# Designing an antibody Fv against RecX

The target is regulatory protein RecX from Gammaproteobacteria: MGFWDKAFDVAKNVGTAAMSAVEESANETREIKLKCEGKSDDELLRMIHSDGFFSSSSKEKAIAFSTLKSRGYSAEDINAAKR

The starting Fv, with heavy chain (HC) and light chain (LC) each numbered sequentially: VH: EVQLQQSGAELVKPGASVKLSCTASGFFIIDYPMHWVKQRPEQGLEWIGRIDVEFGGIKYDPKFQGKATITADTSSNTAYLQLSSLTSEDTAVYYCARDGQETYWGQGTTLTVSS VL: DIVLTQSQKFMSTSVGDRVSVTCKASQNIGSFVAWYQQKPGQSPKALIYSASQRASGVPDRFTGSGSGTDFTLTISNVQSEDLAEYFCQQTLSVFTTFGGGTKLEIK

The two are predicted to dock like this:
Amino acid sequence: MGFWDKAFDVAKNVGTAAMSAVEESANETREIKLKCEGKSDDELLRMIHSDGFFSSSSKEKAIAFSTLKSRGYSAEDINAAKR
Amino acid sequence: EVQLQQSGAELVKPGASVKLSCTASGFFIIDYPMHWVKQRPEQGLEWIGRIDVEFGGIKYDPKFQGKATITADTSSNTAYLQLSSLTSEDTAVYYCARDGQETYWGQGTTLTVSS
Amino acid sequence: DIVLTQSQKFMSTSVGDRVSVTCKASQNIGSFVAWYQQKPGQSPKALIYSASQRASGVPDRFTGSGSGTDFTLTISNVQSEDLAEYFCQQTLSVFTTFGGGTKLEIK
């Protein structure tokens, strides 16, 4: 499910307040993409495999995963490279 | 504004099941792990488990395996905690919490299990 | 299981004082400690994570310290609104655990 599909489903179900959440979510995505672009492969792998309170959010992990894929890694390689 | 709105207080009989809900606004639950925590006066705070819809799946504290079932519905932006085979030990306040760089907690749901 | 012990169950202090809440872990947990404030009738609120990092919006008078097994939350210049219960949490394991809590009364 893409970002706008998630945003549409949420807005439809929770009304006008969700439009503020959509804009904040888009800004957050942009910021995380920029941060991940500057990180090493090893740093991105640590983000993806972190777990627990105060660790990386699901969005941060998803963007880190996508960043590694854009660098030529397969999903299988990423999942096997637990840190 | 980030908010977690939990379902209302429940009074239930031993042996029954109950499903508690936690609806998020100000963020999408697919983007953050959602946790459930039990609070009793003499036992303090006990982590039940968490769901990470996008990445990490579901994890439970071993003490809640078989007792608790955590699910999420991304279309309604709602996380759920189902508790089965209720006993007086399940009488508590239950919180949902969003994890991440900042944490947010719901207002809590009081569950009373009484015959 | 990683057990967190808050030996002080109840503390009493006055506005303007400095008070310290302690937490001892049953094993070395590095700096993987968070502190929470729970005011009467309210849900927990994170104050400190990573032993010493203040959460967003938390006043400077709340400071965290320690590493390994011994951790401290210090409240300087205590205010009347600091009436709450304070919990430590270990975040080393995904199977996170909490201390038993310390209730702070303010006169």
């Amino acid at each position: 499910m893409g970002f706008w599909d998630k945003a549409f489903d949420v807005a439809k179900n929770v009304g006008t307040a969700a439009m503020s959440a959509v804009e904040e979510s888009a800004n957050e995505t942009r910021e995380i993409k920029l941060k991940c672009e500057g990180k090493s492969d090893d740093e991105l792998l640590r983000m993806i495999h972190s777990d627990g309170f105060f660790s990386s959010s699901s969005k941060e992990k998803a963007i880190a995963f996508s960043t590694l894929k854009s660098r030529g890694y397969s999903a299988e390689d990423i999942n096997a490279a637990k840190r | 504004e980030v908010q977690l709105q939990q379902s209302g207080a429940e009074l239930v009989k031993p042996g029954a099941s109950v499903k508690l809900s936690c609806t998020a606004s100000g963020f999408f639950i697919i983007d953050y792990p959602m946790h459930w925590v039990k609070q009793r006066p003499e036992q303090g705070l006990e982590w039940i488990g968490r769901i990470d819809v996008e990445f990490g799946g579901i994890k439970y504290d071993p003490k809640f395996q078989g007792k608790a079932t955590i699910t999420a519905d991304t279309s309604s932006n709602t996380a759920y905690l189902q508790l089965s085979s209720l006993t007086s030990e399940d009488t508590a306040v239950y919180y949902c919490a969003r994890d991440g760089q900042e944490t947010y907690w719901g207002q809590g749901t009081t569950l009373t299990v009484s015959s | 299981d990683i057990v967190l012990t808050q030996s002080q169950k109840f503390m009493s202090t006055s506005v303007g004082d400095r008070v310290s809440v302690t937490c001892k872990a049953s094993q070395n947990i590095g700096s993987f400690v968070a502190w929470y404030q729970q005011k009467p009738g309210q849900s927990p609120k994170a104050l400190i994570y990573s032993a010493s990092q203040r959460a967003s919006g938390v006043p400077d008078r709340f400071t965290g310290s320690g590493s390994g097994t011994d951790f401290t939350l210090t409240i300087s210049n205590v205010q009347s609104e600091d009436l709450a219960e304070y919990f430590c949490q270990q975040t080393l394991s995904v199977f996170t655990t909490f201390g038993g809590g310390t209730k702070l009364e303010i006169k």

Every structure and outcome here is a model's prediction, not a laboratory measurement.

## CDR-H2 and the surrounding loops

In trial 1, what do HC G26S in CDR-H1 and HC E54L in CDR-H2 do to the starting design?

Prediction: Binding is predicted to be stronger, and this variant becomes the parent. HC E54 only grazes target S58 and A62, whereas leucine packs against S58, so a nonpolar side chain may sit more comfortably beside this helix. HC position 26 stays peripheral, brushing target E24. Elsewhere, HC W47 gains contact with target F53, and HC Q101 forms a backbone hydrogen bond with target S55. Neither mutation can be credited alone.

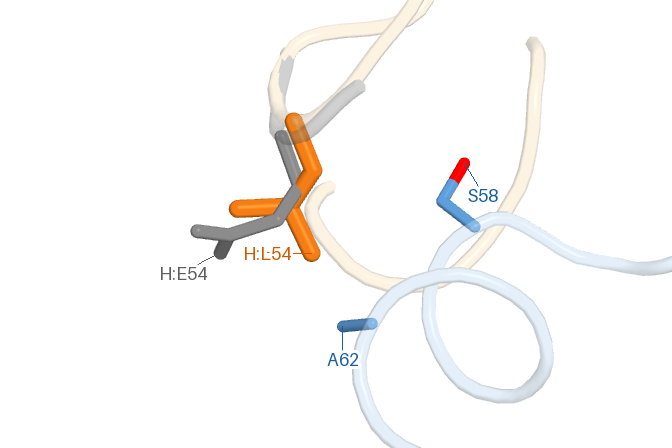
HC E54L beside target S58 and A62, with the old side chain gray, the new one orange and the target's residues blue. Each close-up shows one of several predicted models, with close polar atoms joined by dashes; only those that persist from model to model count as bonds in the text.

How does the parent respond in trial 2 to HC D52N and, in the LC framework, Y49R?

Prediction: The variant is far less likely to bind, by the model, and the parent stays. HC D52 hydrogen-bonds to target S58, and LC Y49 lies against target F54. Asparagine is generally a weaker acceptor than aspartate, while arginine puts a charge where two aromatic residues meet. Either could be costly, but the model cannot place the variant reliably, so its contacts are unknown.

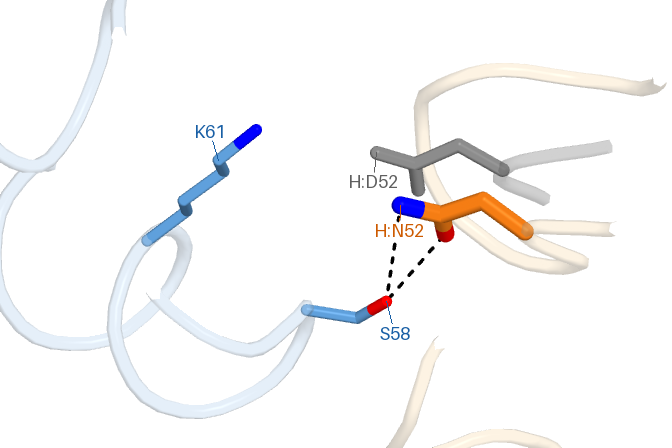
HC D52N with target S58 and K61.

What happens in trial 3, which pairs HC F55E with LC T96V in CDR-L3?

Prediction: Predicted binding is much weaker, so both mutations are dropped. HC F55 rests on target K61, A62 and F65, and LC T96 on target F53. Glutamate might pair with the lysine but offers little to this largely nonpolar patch. Valine keeps threonine's shape without its hydroxyl. No dependable structure emerges to show which change matters.

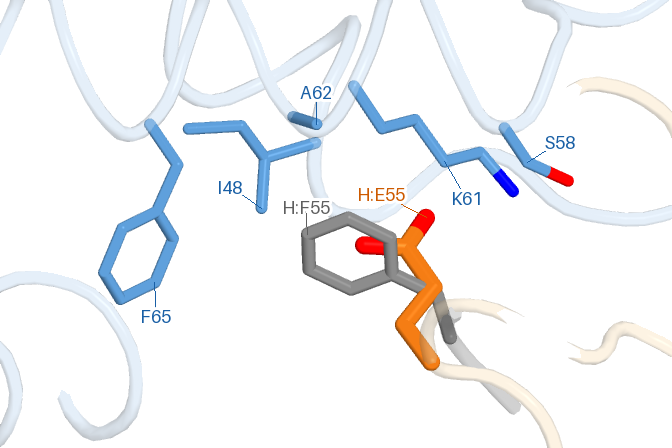
HC F55E, laid onto the parent's pose, with target I48, S58, K61, A62 and F65.

Trial 4 combines HC P33L, L54F and F55L; how does it fare?

Prediction: The combination is expected to reduce affinity greatly and is set aside. In the parent, HC P33 touches target S57, HC L54 touches target S58, and HC F55 covers the patch around target A62. All three replacements are hydrophobic, yet the complex has no trustworthy arrangement. Shape, or the backbone restraint of proline, may therefore count as well.

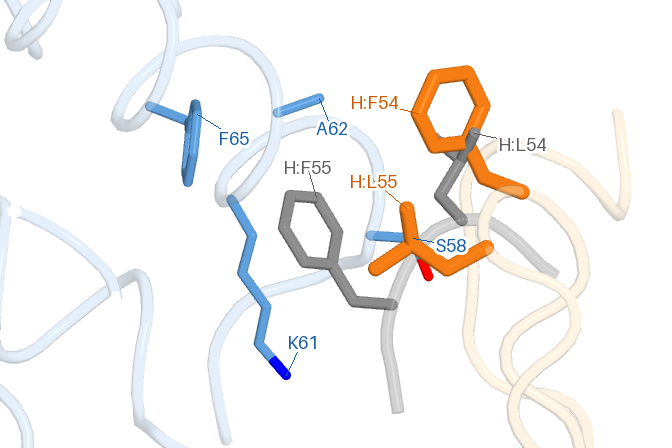
HC F55L and L54F, laid onto the parent's pose, with target S58, K61, A62 and F65.

What follows in trial 5 from HC L54F, HC K59R and LC T91I?

Prediction: Binding is predicted to be weaker, and the parent is retained. HC R59 keeps lysine's salt bridge to target D51, and LC I91 still packs on target F54. HC F54, however, contacts target A62 instead of S58, while HC F55 loses target A62 and F65. The added ring may be displacing its neighbor, though this trial does not isolate it. The backbone bond between HC Q101 and target S55 also disappears.

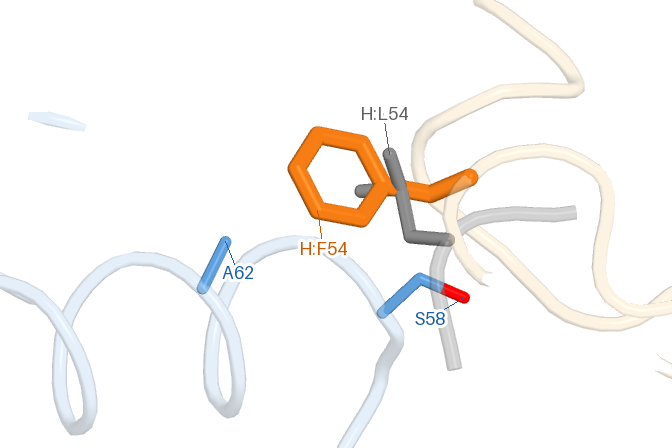
HC L54F with target S58 and A62.

Where do HC F55W, HC K59Y and LC T96I take the design in trial 6?

Prediction: By the model, binding becomes far less likely, and nothing carries forward. Tyrosine cannot reproduce the salt bridge from HC K59 to target D51. Tryptophan adds bulk at the target's K61, A62 and F65 patch, as isoleucine does beside target F53. Lost charge pairing and crowding are both plausible, but the variant's placement is too uncertain to tell.

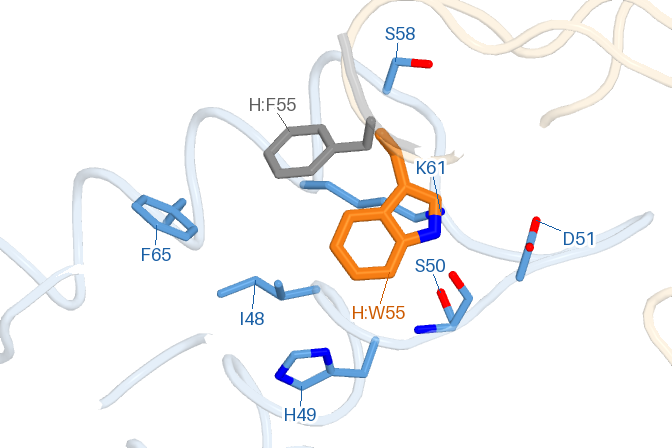
HC F55W, laid onto the parent's pose, with target I48, H49, S50, D51, S58, K61 and F65.

## Around the target's F53 and F54 loop

In trial 7, what is the effect of HC Y32I in CDR-H1 with HC D99E in CDR-H3?

Prediction: A large drop in affinity is expected, leaving the parent in place. HC Y32 hydrogen-bonds to target E28 and packs on S57, and isoleucine has no hydroxyl for that bond. HC D99 lies against target F53 and hydrogen-bonds to the backbone of target F53 and F54. Glutamate keeps the charge but may be too long for the space. The model finds no convincing complex to check this against.

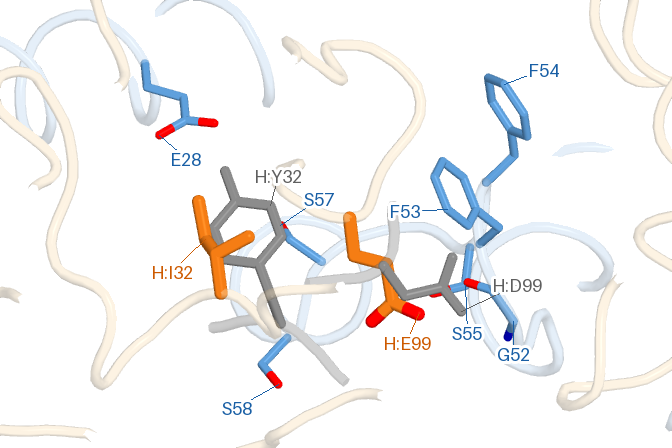
HC D99E and Y32I with target E28, G52, F53, F54, S55, S57 and S58.

What does trial 8 yield with HC Y32N and HC G100L?

Prediction: The variant has much weaker predicted binding and is discarded. Asparagine can hydrogen-bond, but it lacks the reach and ring that HC Y32 brings to target E28 and S57. HC G100 makes a backbone hydrogen bond with target F54, a close approach that a leucine side chain might obstruct. With no reliable pose, both ideas remain inferences.

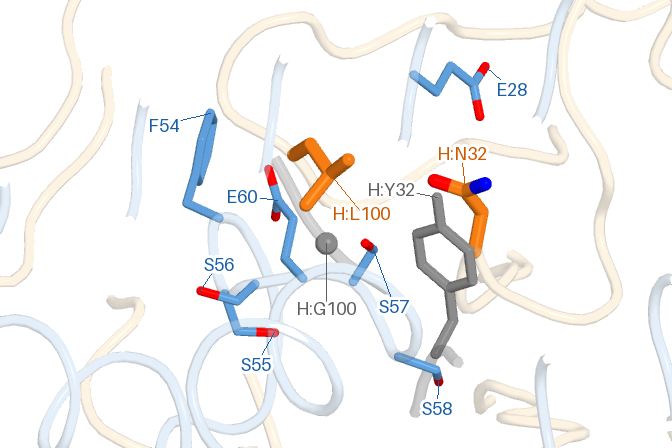
HC G100L and Y32N with target E28, F54, S55, S56, S57, S58 and E60.

How do HC F55V and LC Y49R work together in trial 9?

Prediction: This pair is far less likely to bind, by the model, so the parent continues. Valine offers less surface to target K61, A62 and F65, and arginine again replaces the ring beside target F54. The binding mode is unresolved. Glutamate, leucine, tryptophan and valine at HC position 55 have all accompanied steep losses, suggesting a particular fit for phenylalanine, although each came with other mutations.

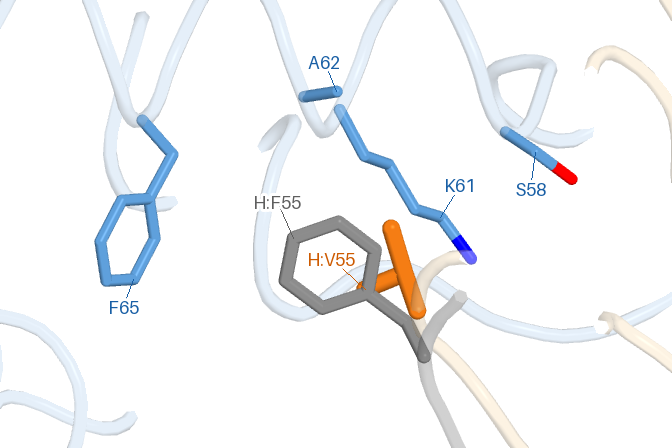
HC F55V with target S58, K61, A62 and F65.

## CDR-H1 and the edges of the interface

What comes of HC F28L in CDR-H1 and LC S93T in CDR-L3 in trial 10?

Prediction: These mutations are expected to enhance affinity, and both pass into the new parent. HC F28 packs only on target S25, whereas leucine settles against A21, V22 and S25, perhaps fitting the helix surface more closely. LC position 93 makes no lasting target contact either way, though an indirect contribution is possible.

The interface also shifts. HC D31 gains a hydrogen bond to target S25, HC Y32 packs on target E28, and HC A97 meets target F53 as HC W47 leaves it. HC D99 loses its hydrogen bonds to the target's backbone, so these appear dispensable.

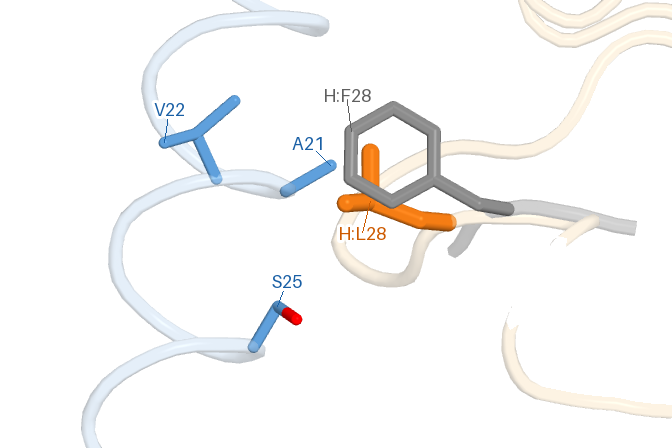
HC F28L with target A21, V22 and S25.

Trial 11 brings HC S26G together with LC S31N and V33L in CDR-L1; what is the result?

Prediction: Predicted binding is essentially unchanged, and the parent stays. HC S26 skims target A17, S20, A21 and E24, while glycine skims only A21 and E24. Neither LC position has a steady target contact before or after, which fits the flat result.

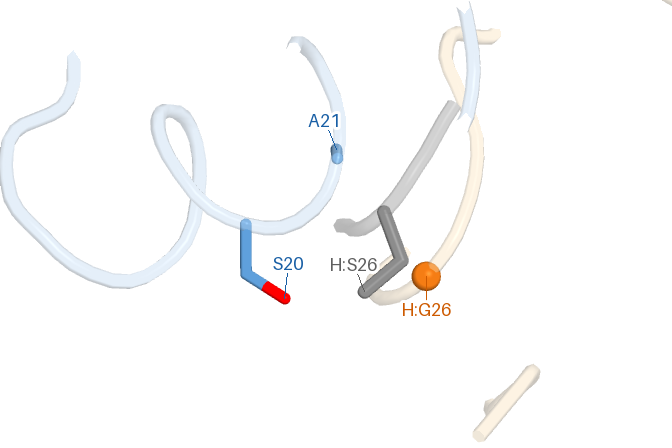
HC S26G with target S20 and A21.

And in trial 12, what do HC S26G and LC V33L do on their own?

Prediction: The variant is about as likely to bind as the parent, by the model, and is not adopted. HC G26 again brushes the target, and LC L33 has no persistent contact. Comparison with trial 11 suggests that LC S31N matters little. Serine at HC position 26 also seems unnecessary, pointing to HC E54L as the likelier source of trial 1's gain.

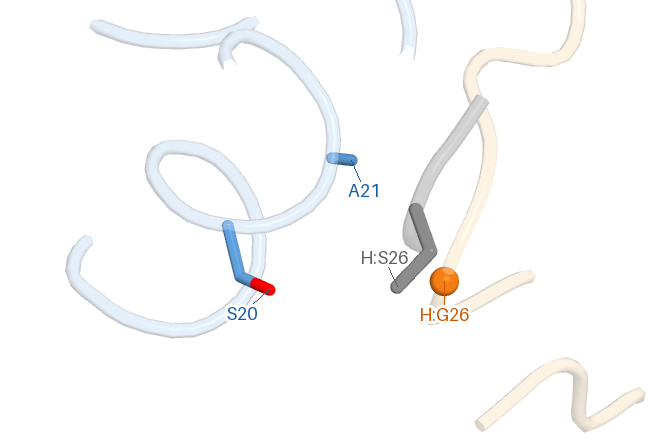
HC S26G near target S20 and A21.

What happens in trial 13 when HC S26G joins HC G57D in CDR-H2 and LC A55Q in CDR-L2?

Prediction: The model predicts stronger binding, and the variant takes over as parent. HC G26 remains marginal. The other two positions previously lack steady contacts; now LC Q55 grazes target F54, and HC D57 sits near target D51, where like charges would ordinarily repel. These contacts do not explain the gain.

Elsewhere, HC H35 gains packing on target G52, HC F55 on target S58, and HC W105 on target F53. The Fv may be seating more closely, but no single mutation can claim that effect.

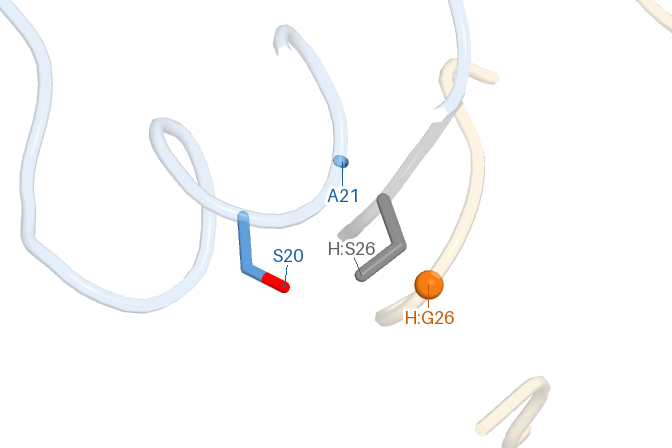
HC S26G alongside target S20 and A21.

## CDR-H3 and neighboring loops

How does the parent take HC K59N and HC D99L in trial 14?

Prediction: Affinity is expected to fall sharply, and neither mutation is kept. Neutral asparagine cannot form the salt bridge that HC K59 makes to target D51. HC D99 packs on target G52 and F53, and leucine, like glutamate earlier, may be too bulky there. The model gives no credible docking, so the causes cannot be separated.

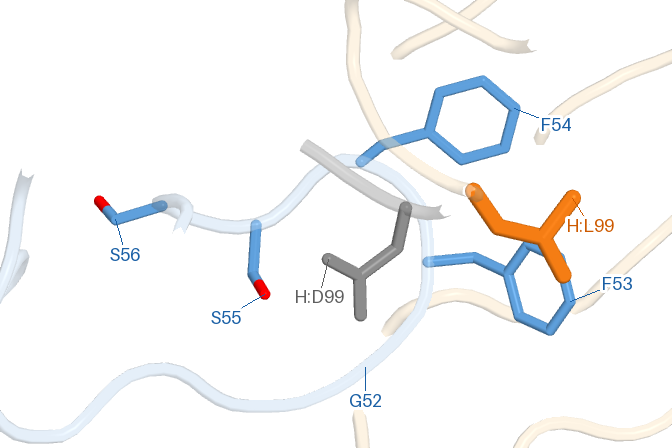
HC D99L, laid onto the parent's pose, with target G52, F53, F54, S55 and S56.

In trial 15, what do LC S31N, V33L and Q53T bring?

Prediction: Predicted binding holds about level, so the parent is retained. These CDR-L1 and CDR-L2 positions make no sustained contact with the target in either form, which probably explains their tolerance.

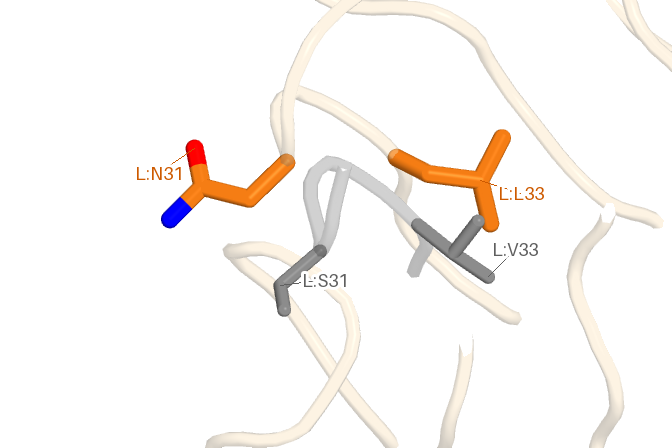
LC S31N and V33L, with no target residue close enough to be drawn.

## The interface as a whole

The best design overall comes from trial 13: VH: EVQLQQSGAELVKPGASVKLSCTASGFLIIDYPMHWVKQRPEQGLEWIGRIDVLFGDIKYDPKFQGKATITADTSSNTAYLQLSSLTSEDTAVYYCARDGQETYWGQGTTLTVSS VL: DIVLTQSQKFMSTSVGDRVSVTCKASQNIGSFVAWYQQKPGQSPKALIYSASQRQSGVPDRFTGSGSGTDFTLTISNVQSEDLAEYFCQQTLTVFTTFGGGTKLEIK

It carries HC F28L, E54L and G57D with LC A55Q and S93T, while HC position 26 is back to glycine. Its predicted binding is much stronger than the starting design's, and the modelled interface is moderately confident.

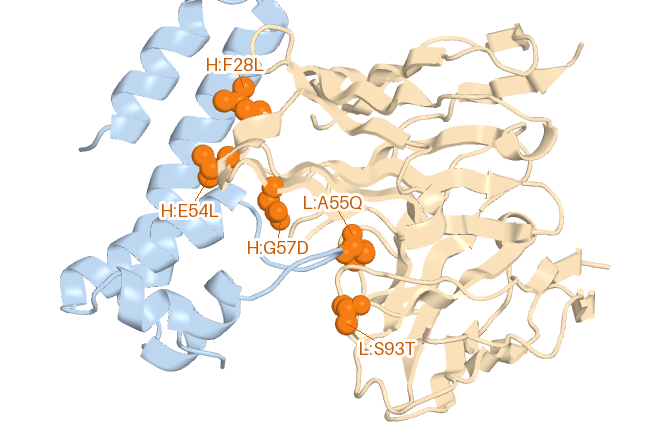
The whole final complex, with the target pale blue, the binder pale orange and side chains that differ from the start as orange spheres.

The predictions favor enclosing the target's two loop phenylalanines with aromatic and compact side chains. HC H35, A97, D99 and W105 and LC T96 surround target F53. HC T103 and LC A34, Y36, A46, Y49 and T91 surround target F54, with HC G100 bonding to its backbone.

Against the target's helices, they favor leucine at HC positions 28 and 54 and phenylalanine at HC position 55. The polar anchors are HC R50 and K59 for target D51, HC D52 for target S58, HC Y32 for target E28, and HC D31 for target S25 and K59.

They disfavor variants that replace HC F55, Y32 or D52, remove the positive charge at HC position 59, enlarge HC positions 99 or 100, or put arginine at LC position 49. Phenylalanine at HC position 54 is also suspect. Because these mutations all came in combinations, each warning is provisional. HC position 26 and LC positions 31, 33 and 53 appear to tolerate the modest changes tried.